# Mutating an antibody Fv against a Fischerella pentapeptide repeat protein

The target, a pentapeptide repeat-containing protein from Fischerella: MDADLIFANFTGADITKADLRGATLNETIWINALVNKCEFGEGIGLSNQQRQYLLLGGVIFSSSKLD

The starting Fv, numbered sequentially along each chain: VH: EVQLQQSGPELVKPGASVKISCKASGYTFTNYAMHWVKQSHGKSLEWVGYTLLAYDLEGYNQKFKSKATLTLDNSSRTAYMELRSLTSEDSAVYYCVRGGSRENAFELAYWGQGTTLTVSS VL: DIKMTQSPSSMYASLGERVTITCKASQGIRNFLSWFQQKPGKSPKTLIYRASNLADGVPSRFSGSGSGQDYSLTISSLEYEDMGIYYCLQLSVNSSTFGAGTKLELK

Modelled complex:
């Protein structure tokens, strides 16, 4: 099930270990979010700066077709 | 086991460029970040940047954005750092460092042996 | 840039002594701090990642602690092979900064 999270604001949210694989993440906000061990899959819609920020926070990216 | 074999020492003149290599083995090359670290005068360490092929990501320490270019050749499992417009301040030991797995991608987990660069007039 | 102030710059300690080395960040870092050991002529070796996690193959006498701006590396009982230089590192999206190092010598 592919969630549409476009424009979602996760500021200060704790989504540790959440599964967001297949979600569309355009224009999302992640300031001070707790994301350790979150599964993001391909991270659809994230900018490279957002990907780097989220990787530092412990997010796991993966391709569903390569894994 | 994870191994990182760096190219040998370099002696170069100011103004030149140099390309340092880091050949990796013992893991799936595309799936781990490769970091680069500079060590001046055998004391201080500076993070230069990283590349991560599986996600087409790269990032640079702002101090090194105009100095260094980080590239990868997956077919030879080799990472490269090119340093341009060399000055004596670029003289240092440079390390490649493999990143951690999964949630620990930015961990500096396995270090190469280092490459000594000497920039001398 | 986040500045890392590492203390002390050098110290002497006896075998079996409890040793503590500290790093203070110029602003809060979300526990993304690592500790490294470097022996003369060798590459650095990772000891601790994310403030308190022991890296594979590192003896249990090493531990890390701290949060916010203040972090410590502790050696519970110093052994001869623990001599060397210790560095902390913080990682952030826009920069990464090592401490200046702490030289640990046998008393």
């Amino acid at each position: 099930m592919d969630a549409d999270l476009i424009f979602a604001n996760f500021t200060g949210a704790d989504i540790t270990k959440a599964d967001l694989r297949g979600a569309t993440l355009n224009e999302t906000i992640w300031i001070n979010a707790l994301v350790n061990k979150c599964e993001f899959g391909e991270g659809i819609g994230l900018s490279n700066q957002q990907r780097q920020y989220l990787l530092l926070g412990g997010v796991i990216f993966s391709s569903s077709k390569l894994d | 086991e994870v191994q990182l074999q760096q190219s040998g020492p370099e002696l170069v003149k100011p103004g030149a460029s140099v390309k340092i290599s880091c050949k990796a083995s013992g893991y799936t090359f595309t799936n781990y970040a490769m970091h680069w670290v500079k060590q001046s005068h055998g004391k201080s360490l500076e993070w230069v940047g990283y590349t991560l092929l599986a996600y087409d990501l790269e990032g640079y320490n702002q101090k090194f954005k105009s100095k260094a270019t980080l590239t990868l050749d997956n077919s030879s499992r080799t990472a490269y750092m090119e340093l341009r417009s060399l000055t004596s301040e670029d003289s240092a030991v440079y390390y490649c460092v493999r990143g951690g797995s999964r949630e620990n991608a930015f961990e500096l987990a396995y270090w190469g042996q280092g490459t000594t660069l000497t920039v001398s007039s | 840039d986040i500045k890392m102030t590492q203390s002390p710059s050098s110290m002497y300690a006896s075998l079996g002594e409890r040793v503590t080395i500290t790093c203070k960040a110029s602003q809060g870092i979300r526990n993304f701090l690592s500790w490294f050991q470097q022996k003369p002529g060798k590459s650095p070796k990772t000891l601790i990642y994310r403030a308190s996690n022991l890296a594979d193959g590192v003896p249990s006498r090493f531990s890390g602690s701290g949060s916010g701006q203040d972090y410590s590396l502790t050696i519970s009982s110093l052994e001869y092979e623990d001599m060397g230089i210790y560095y902390c590192l913080q990682l952030s999206v826009n920069s990464s900064t090592f401490g200046a190092g702490t030289k640990l010598e046998l008393k």

All structures and binding outcomes here are computed predictions, not measurements.

1. Relative to the starting Fv, is the variant with arginine in place of VH Thr28 a tighter or a looser binder? Tighter, by prediction. Neither side chain makes steady contact from this CDR-H1 site, so the contacts do not explain the gain. Target Arg51 trades VH Leu57 for VH Tyr55 as a neighbor, and Tyr55 loses its hydrogen bond to the backbone of target Phe61. This variant becomes the parent sequence, the best so far and the basis for further mutations.

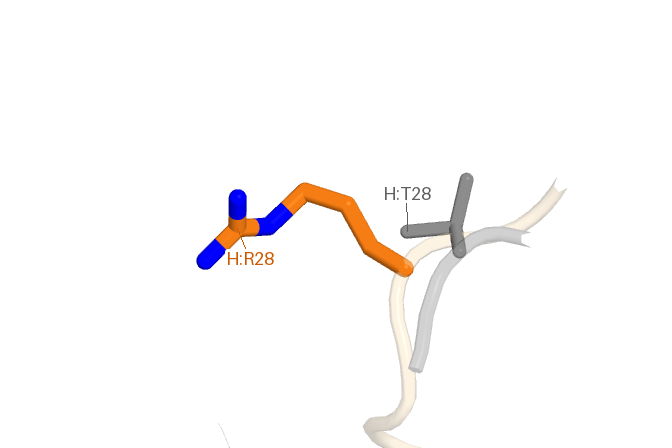
Arginine in place of VH Thr28, with no target residue near enough to draw; close-ups show old side chains in gray, new ones in orange and target residues in blue. The close-ups each come from a single predicted structure, whose polar contacts are dashed; some don't hold up in repeat predictions, and the text doesn't count them.

2. With methionine in place of VH Thr30, arginine in place of VH Glu103 and phenylalanine in place of VL Arg50, is the variant an upgrade or a downgrade? A large predicted downgrade, with no reliable docking arrangement. In the parent sequence, Thr30 only grazes target Leu66, Glu103 lies against target Lys37, Gly58 and Ile60, and Arg50 hydrogen-bonds to target Asn36 while touching target Gly57. Arginine beside Lys37 could be repelled, but the three mutations cannot be judged separately.

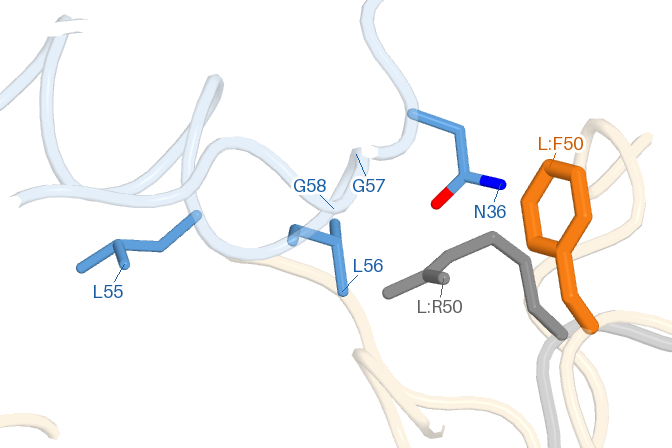
Phenylalanine in place of VL Arg50, overlaid on the earlier pose, with target Asn36 and Leu55 to Gly58.

3. Does tyrosine in place of VL Arg50 strengthen binding? No, predicted binding gets much weaker, and the complex cannot be modelled with confidence. This time the CDR-L2 mutation stands alone. A stiff ring probably cannot substitute for the long, flexible, charged side chain that reaches target Asn36 and Gly57.

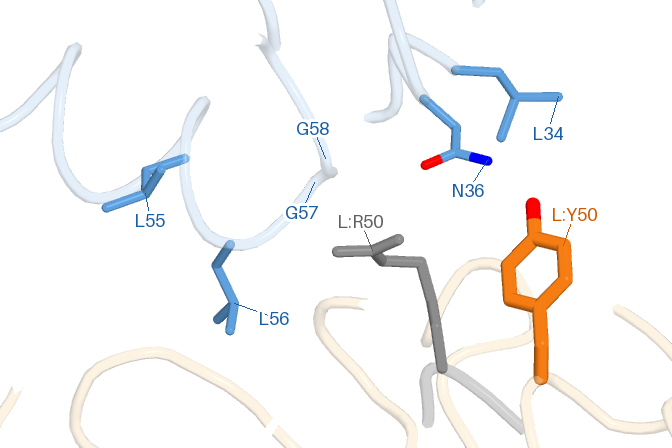
Tyrosine in place of VL Arg50, near target Leu34, Asn36 and Gly57.

4. What are tyrosine in place of VH Ala54 and serine in place of VL Arg50 likely to do to binding? Likely diminish it greatly; no trustworthy pose emerges. Ala54 has no steady target contact, while serine is presumably too short to reach target Asn36 as arginine does. Losing Arg50 may be enough, leaving the tyrosine's effect unknown.

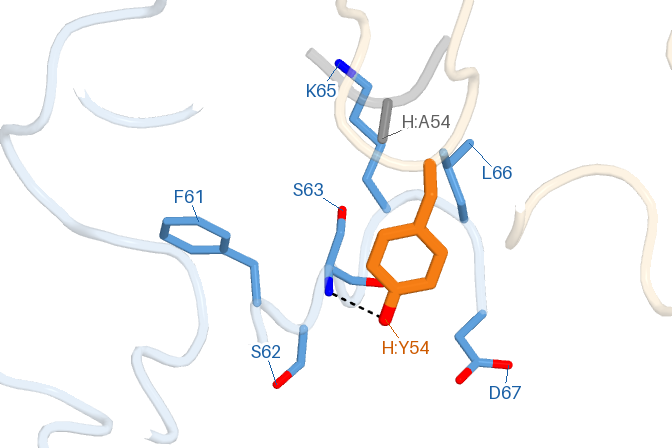
Tyrosine in place of VH Ala54, near target Phe61, Ser63 and Lys65 to Asp67.

5. True or false: phenylalanine in place of VH Tyr50 makes the Fv a weaker binder. True, it is predicted to become weaker. Without the hydroxyl, the ring still touches target Gln52 but cannot hydrogen-bond to it, a plausible cost. VH Asn31 and Ala54 gain hydrogen bonds to target Asp67 and Ser63, but VL Arg50 loses its bond to target Asn36, and VL Leu91 leaves target Leu56. The parent sequence stays.

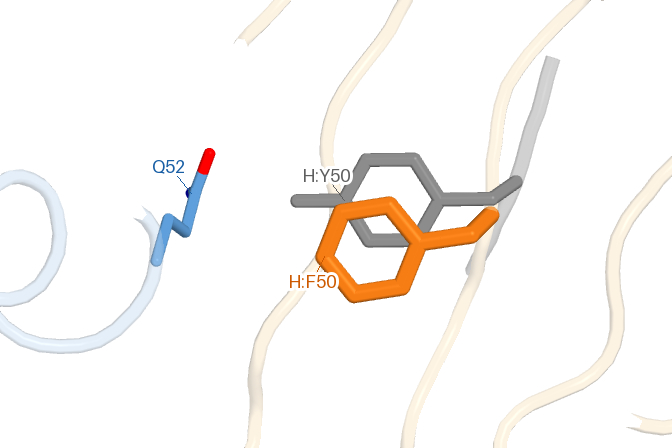
Phenylalanine in place of VH Tyr50, beside target Gln52.

6. Does the Fv bind better with serine in place of VH Tyr50, histidine in place of VH Glu103 and glycine in place of VL Arg50? No, far worse in the prediction, which leaves its placement uncertain. The mutations remove the hydrogen-bonding side chains facing target Gln52 and Asn36, along with the negative charge near target Lys37. Any of these could contribute.

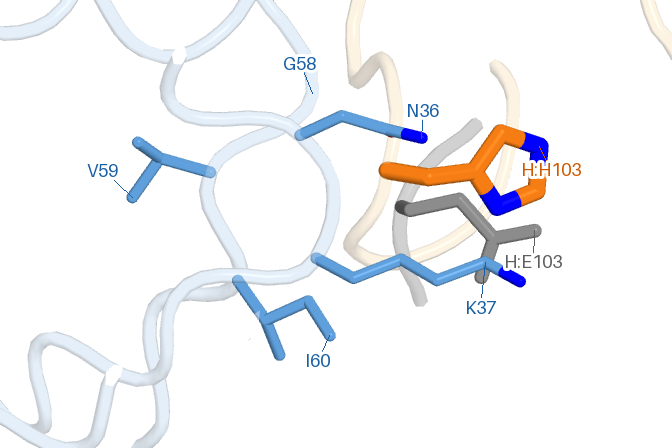
Histidine in place of VH Glu103, overlaid on the earlier pose, with target Asn36 to Ile60 contacts nearby, including Lys37 and Gly58.

7. Is the Fv a tighter or a looser binder with tyrosine in place of VL Phe32, threonine in place of VL Arg50 and phenylalanine in place of VL Leu91? Much looser, as modelled, with no dependable pose. In the parent sequence, Phe32 covers target Leu56 and Gly57, and Leu91 also meets Leu56. Larger side chains might crowd this patch, but the loss of Arg50 again clouds the interpretation.

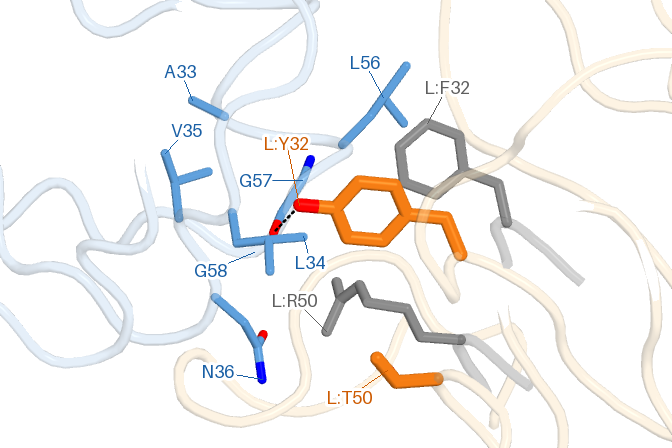
Tyrosine in place of VL Phe32 and threonine in place of VL Arg50, near target Asn36, Leu56 and Gly57.

8. Is it an upgrade or a downgrade to put phenylalanine in place of both VH Tyr50 and VH Leu53, and methionine in place of VH Phe106? A predicted upgrade. Phe53 reaches target Lys65, where leucine had no steady partner, and a ring can lie comfortably along lysine's hydrocarbon stem. Flexible Met106 keeps the CDR-H3 contacts with target Leu55 and Leu56. Phe50 again trades a hydrogen bond for simple contact with target Gln52, and the bonds to target Asp67 and Ser63 from round 5 return. Since Phe50 alone was unfavorable, the gain presumably needs Phe53, Met106 or both. All three enter the parent sequence.

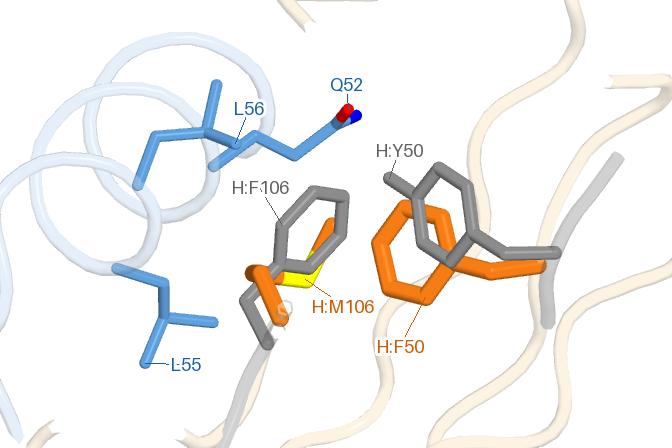
Methionine in place of VH Phe106 and phenylalanine in place of VH Tyr50, with target Gln52, Leu55 and Leu56.

9. Do asparagine in place of VH Thr30 and phenylalanine in place of VH Leu52 strengthen binding? Yes, they strengthen predicted binding. Thr30 only brushes target Lys65 and Asp67, whereas the asparagine hydrogen-bonds to the Lys65 backbone. Phe52 turns a marginal touch on target Leu55 into real hydrophobic contact. Either or both may outweigh the loss of two salt bridges, VH Arg28 to target Asp67 and VH Arg102 to target Glu39. Both mutations join the parent sequence.

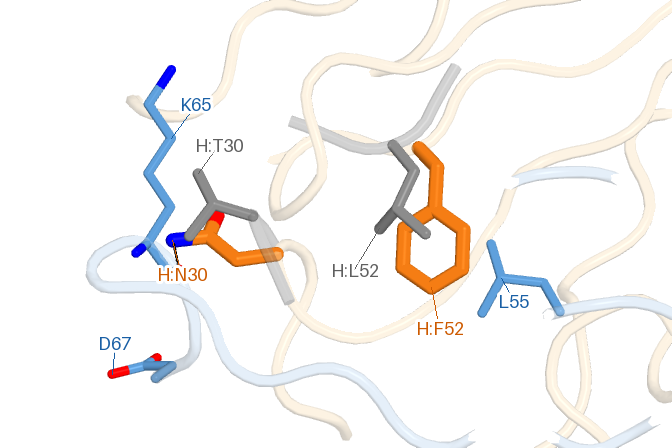
Asparagine in place of VH Thr30 and phenylalanine in place of VH Leu52, with target Leu55, Lys65 and Asp67.

10. What is likely to happen to binding with histidine in place of VL Arg30, glycine in place of VL Arg50 and methionine in place of VL Ser92? It likely falls sharply, and no convincing complex is found. The original residues now only skim target Asn32, Asn36 and Leu56, respectively, so their contacts explain little. The result matches every earlier replacement of Arg50, suggesting a role beyond one hydrogen bond.

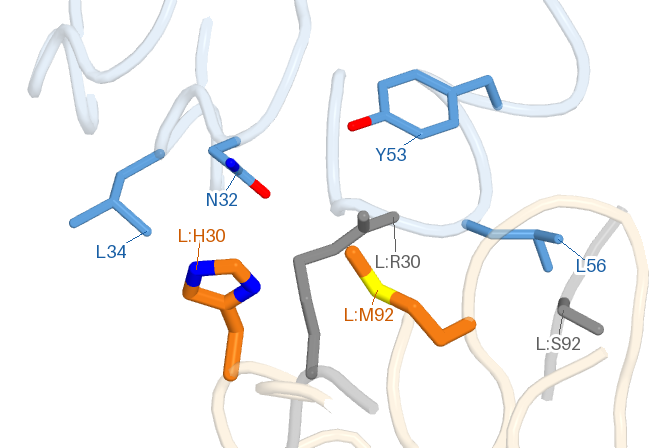
Histidine in place of VL Arg30 and methionine in place of VL Ser92, near target Asn32, Tyr53 and Leu56.

11. True or false: tryptophan in place of VH Phe52 and threonine in place of VH Tyr55 make the Fv a weaker binder. True, it is predicted to be much weaker, without a well-defined pose. In the parent sequence, Tyr55 touches target Leu55, Phe61, Ser63 and Leu66 and hydrogen-bonds to the Phe61 backbone. Threonine is probably too small to do all this, and tryptophan may be too bulky for Phe52's place against target Leu55.

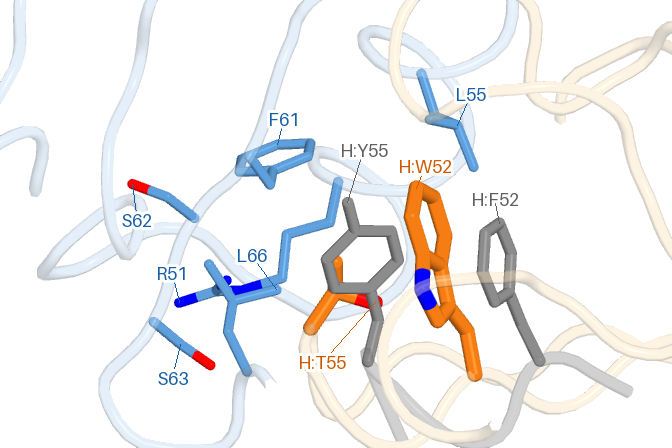
Threonine in place of VH Tyr55 and tryptophan in place of VH Phe52, near target Leu55, Phe61 and Leu66.

12. Does the Fv bind better with aspartate in place of both VH Leu57 and VH Glu58, and phenylalanine in place of VL Leu91? No, it is computed to bind far worse, and its position is unresolved. Leu57 rests against target Asn48, Arg51 and Gln52, Glu58 bonds to Gln52 through its own backbone, and Leu91 meets target Leu56. Aspartate might seem suited to Arg51, but it sacrifices leucine's nonpolar surface. No single mutation can be blamed.

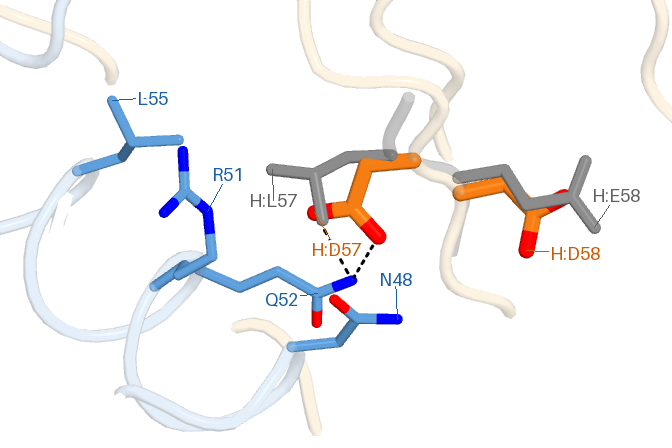
Aspartate in place of VH Leu57 and VH Glu58, with target Asn48, Arg51, Gln52 and Leu55.

13. Relative to the parent sequence, is the variant with isoleucine in place of VH Arg102 tighter or looser? Looser, in the model. Both side chains touch target Ile60, but VH Phe52 now loses target Leu55 and VH Leu57 loses target Gln52. Arginine's length, or its charge near target Glu39, may help seat the Fv even without a steady salt bridge.

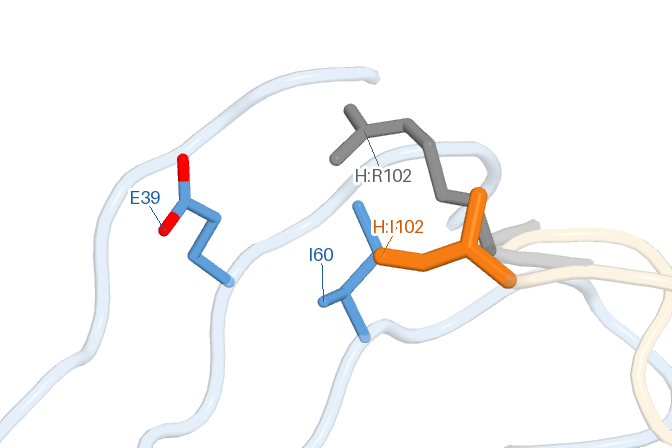
Isoleucine in place of VH Arg102, with target Glu39 and Ile60.

14. For binding, is aspartate in place of VL Arg30 an upgrade or a downgrade? A large computed downgrade. Both residues make only glancing contact with target Asn32. VH Phe52 loses target Leu55, although VL Arg50 gains hydrogen bonds to target Asn36 and the Gly57 backbone. These shifts hardly explain so large a drop; negative charge may be unwelcome here.

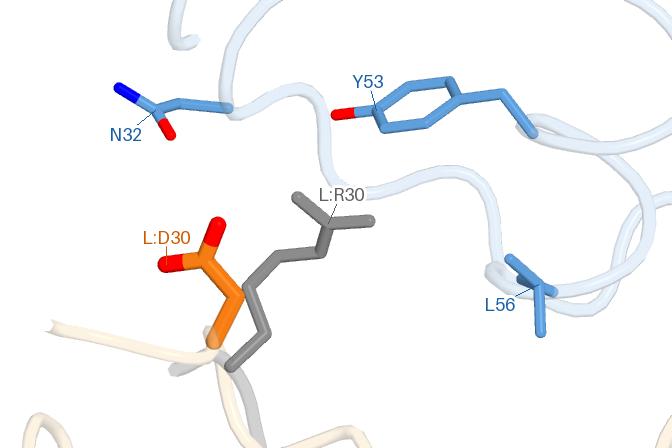
Aspartate in place of VL Arg30, near target Asn32, Tyr53 and Leu56.

15. Does phenylalanine in place of VH Tyr55 strengthen binding? No, predicted binding gets much weaker. The ring keeps target Phe61 and Ser63 and adds Ser62, but loses Leu55, Leu66 and the hydrogen bond to the Phe61 backbone. VH Arg102 regains its salt bridge with target Glu39 without rescuing the variant. The hydroxyl appears to anchor the ring among its hydrophobic neighbors.

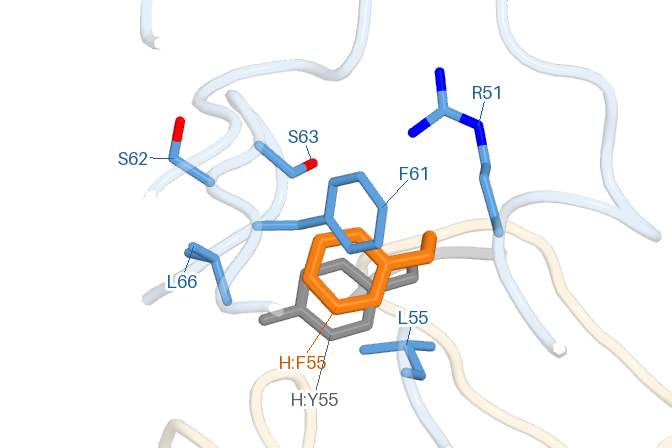
Phenylalanine in place of VH Tyr55, near target Leu55, Phe61, Ser63 and Leu66.

16. What is histidine in place of VL Arg30 likely to do to binding? Likely nothing, so the parent sequence stays. Histidine grazes target Asn32 just as arginine does, and VL Leu91 slips off target Leu56. Arginine thus seems dispensable, which points to aspartate itself as the problem in round 14 and to the other mutations in round 10.

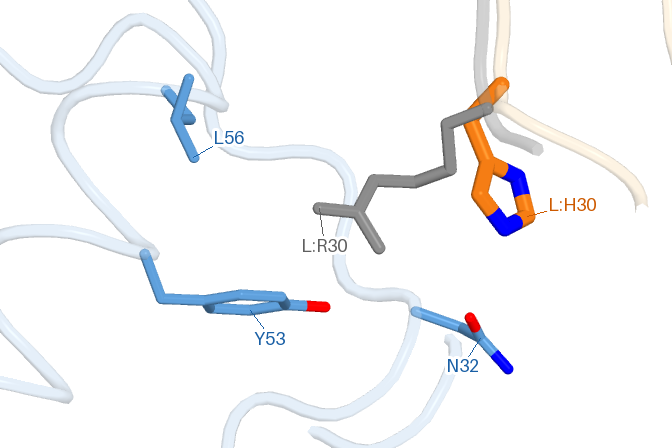
Histidine in place of VL Arg30, near target Asn32, Tyr53 and Leu56.

17. True or false: alanine in place of VH Tyr55, leucine in place of VH Arg102 and isoleucine in place of VL Phe32 make the Fv a weaker binder. True, it becomes far weaker in the prediction. Ala55 gives up tyrosine's contacts and makes only a backbone hydrogen bond to target Arg51. Leu102 moves from target Ile60 to Phe61 and Leu66, while Ile32 keeps target Leu56 but loses Gly57. VH Glu103 parts from target Lys37 and Gly58, and VH Met106 from target Leu55. The interface rearranges, plausibly for want of Tyr55, though the three effects are entangled.

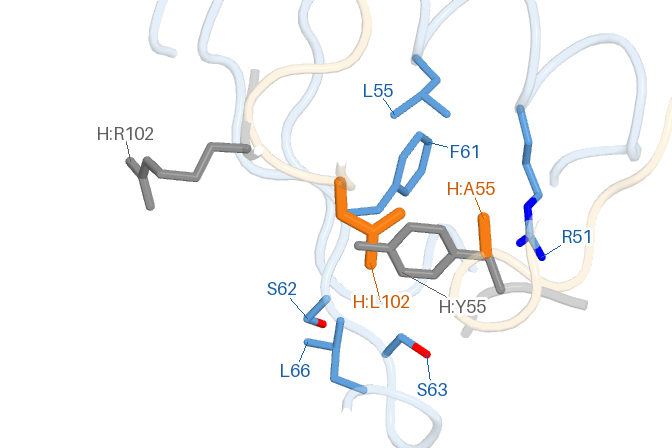
Leucine in place of VH Arg102 and alanine in place of VH Tyr55, with the old binder overlaid on the new pose near target Arg51, Phe61 and Leu66.

The best design overall comes from round 9 and carries VH Arg28, Asn30, Phe50, Phe52, Phe53 and Met106, with VL unchanged. Its interface is modelled with confidence, and it is predicted to bind far better than the starting Fv.

Its sequence: VH: EVQLQQSGPELVKPGASVKISCKASGYRFNNYAMHWVKQSHGKSLEWVGFTFFAYDLEGYNQKFKSKATLTLDNSSRTAYMELRSLTSEDSAVYYCVRGGSRENAMELAYWGQGTTLTVSS VL: DIKMTQSPSSMYASLGERVTITCKASQGIRNFLSWFQQKPGKSPKTLIYRASNLADGVPSRFSGSGSGQDYSLTISSLEYEDMGIYYCLQLSVNSSTFGAGTKLELK

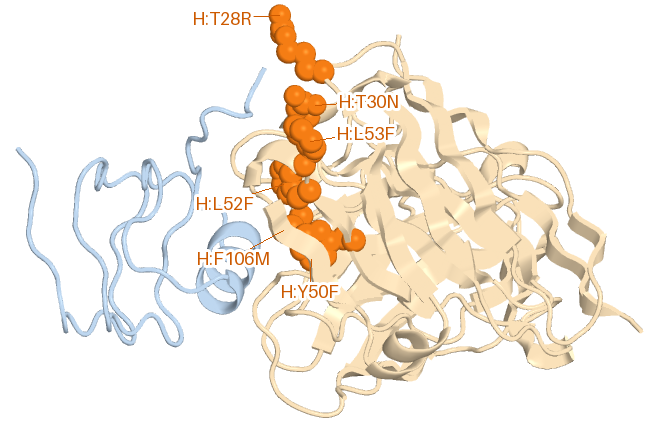
The whole final complex, with the target pale blue, the binder pale orange and side chains that differ from the start as orange spheres.

The predictions favor nonpolar cover for the target's helical Leu55 and Leu56, supplied by VH Phe52 and Met106 and VL Phe32 and Leu91. They favor tyrosine at VH 55, with both its ring and its hydrogen bond to the target Phe61 backbone, and arginine at VL 50 near target Asn36 and at VH 102 beside target Ile60.

Along the target's tail, from Ser63 to Asp67, the favored design offers hydrogen bonds from VH Asn30, Asn31 and Ala54, a ring at VH 53 and a salt bridge from VH Asp56 to Lys65, though none is tested alone. VH Arg28, which touches target Asp67 in this design, is favored on its own. VH Leu57 against the helix and VH Glu103 near target Lys37 are replaced only in unfavorable combinations, so keeping them is the cautious choice.

The predictions argue against replacing VL Arg50 or VH Tyr55, putting isoleucine at VH 102 or aspartate at VL 30, and removing the hydroxyl of VH Tyr50 without accompanying mutations.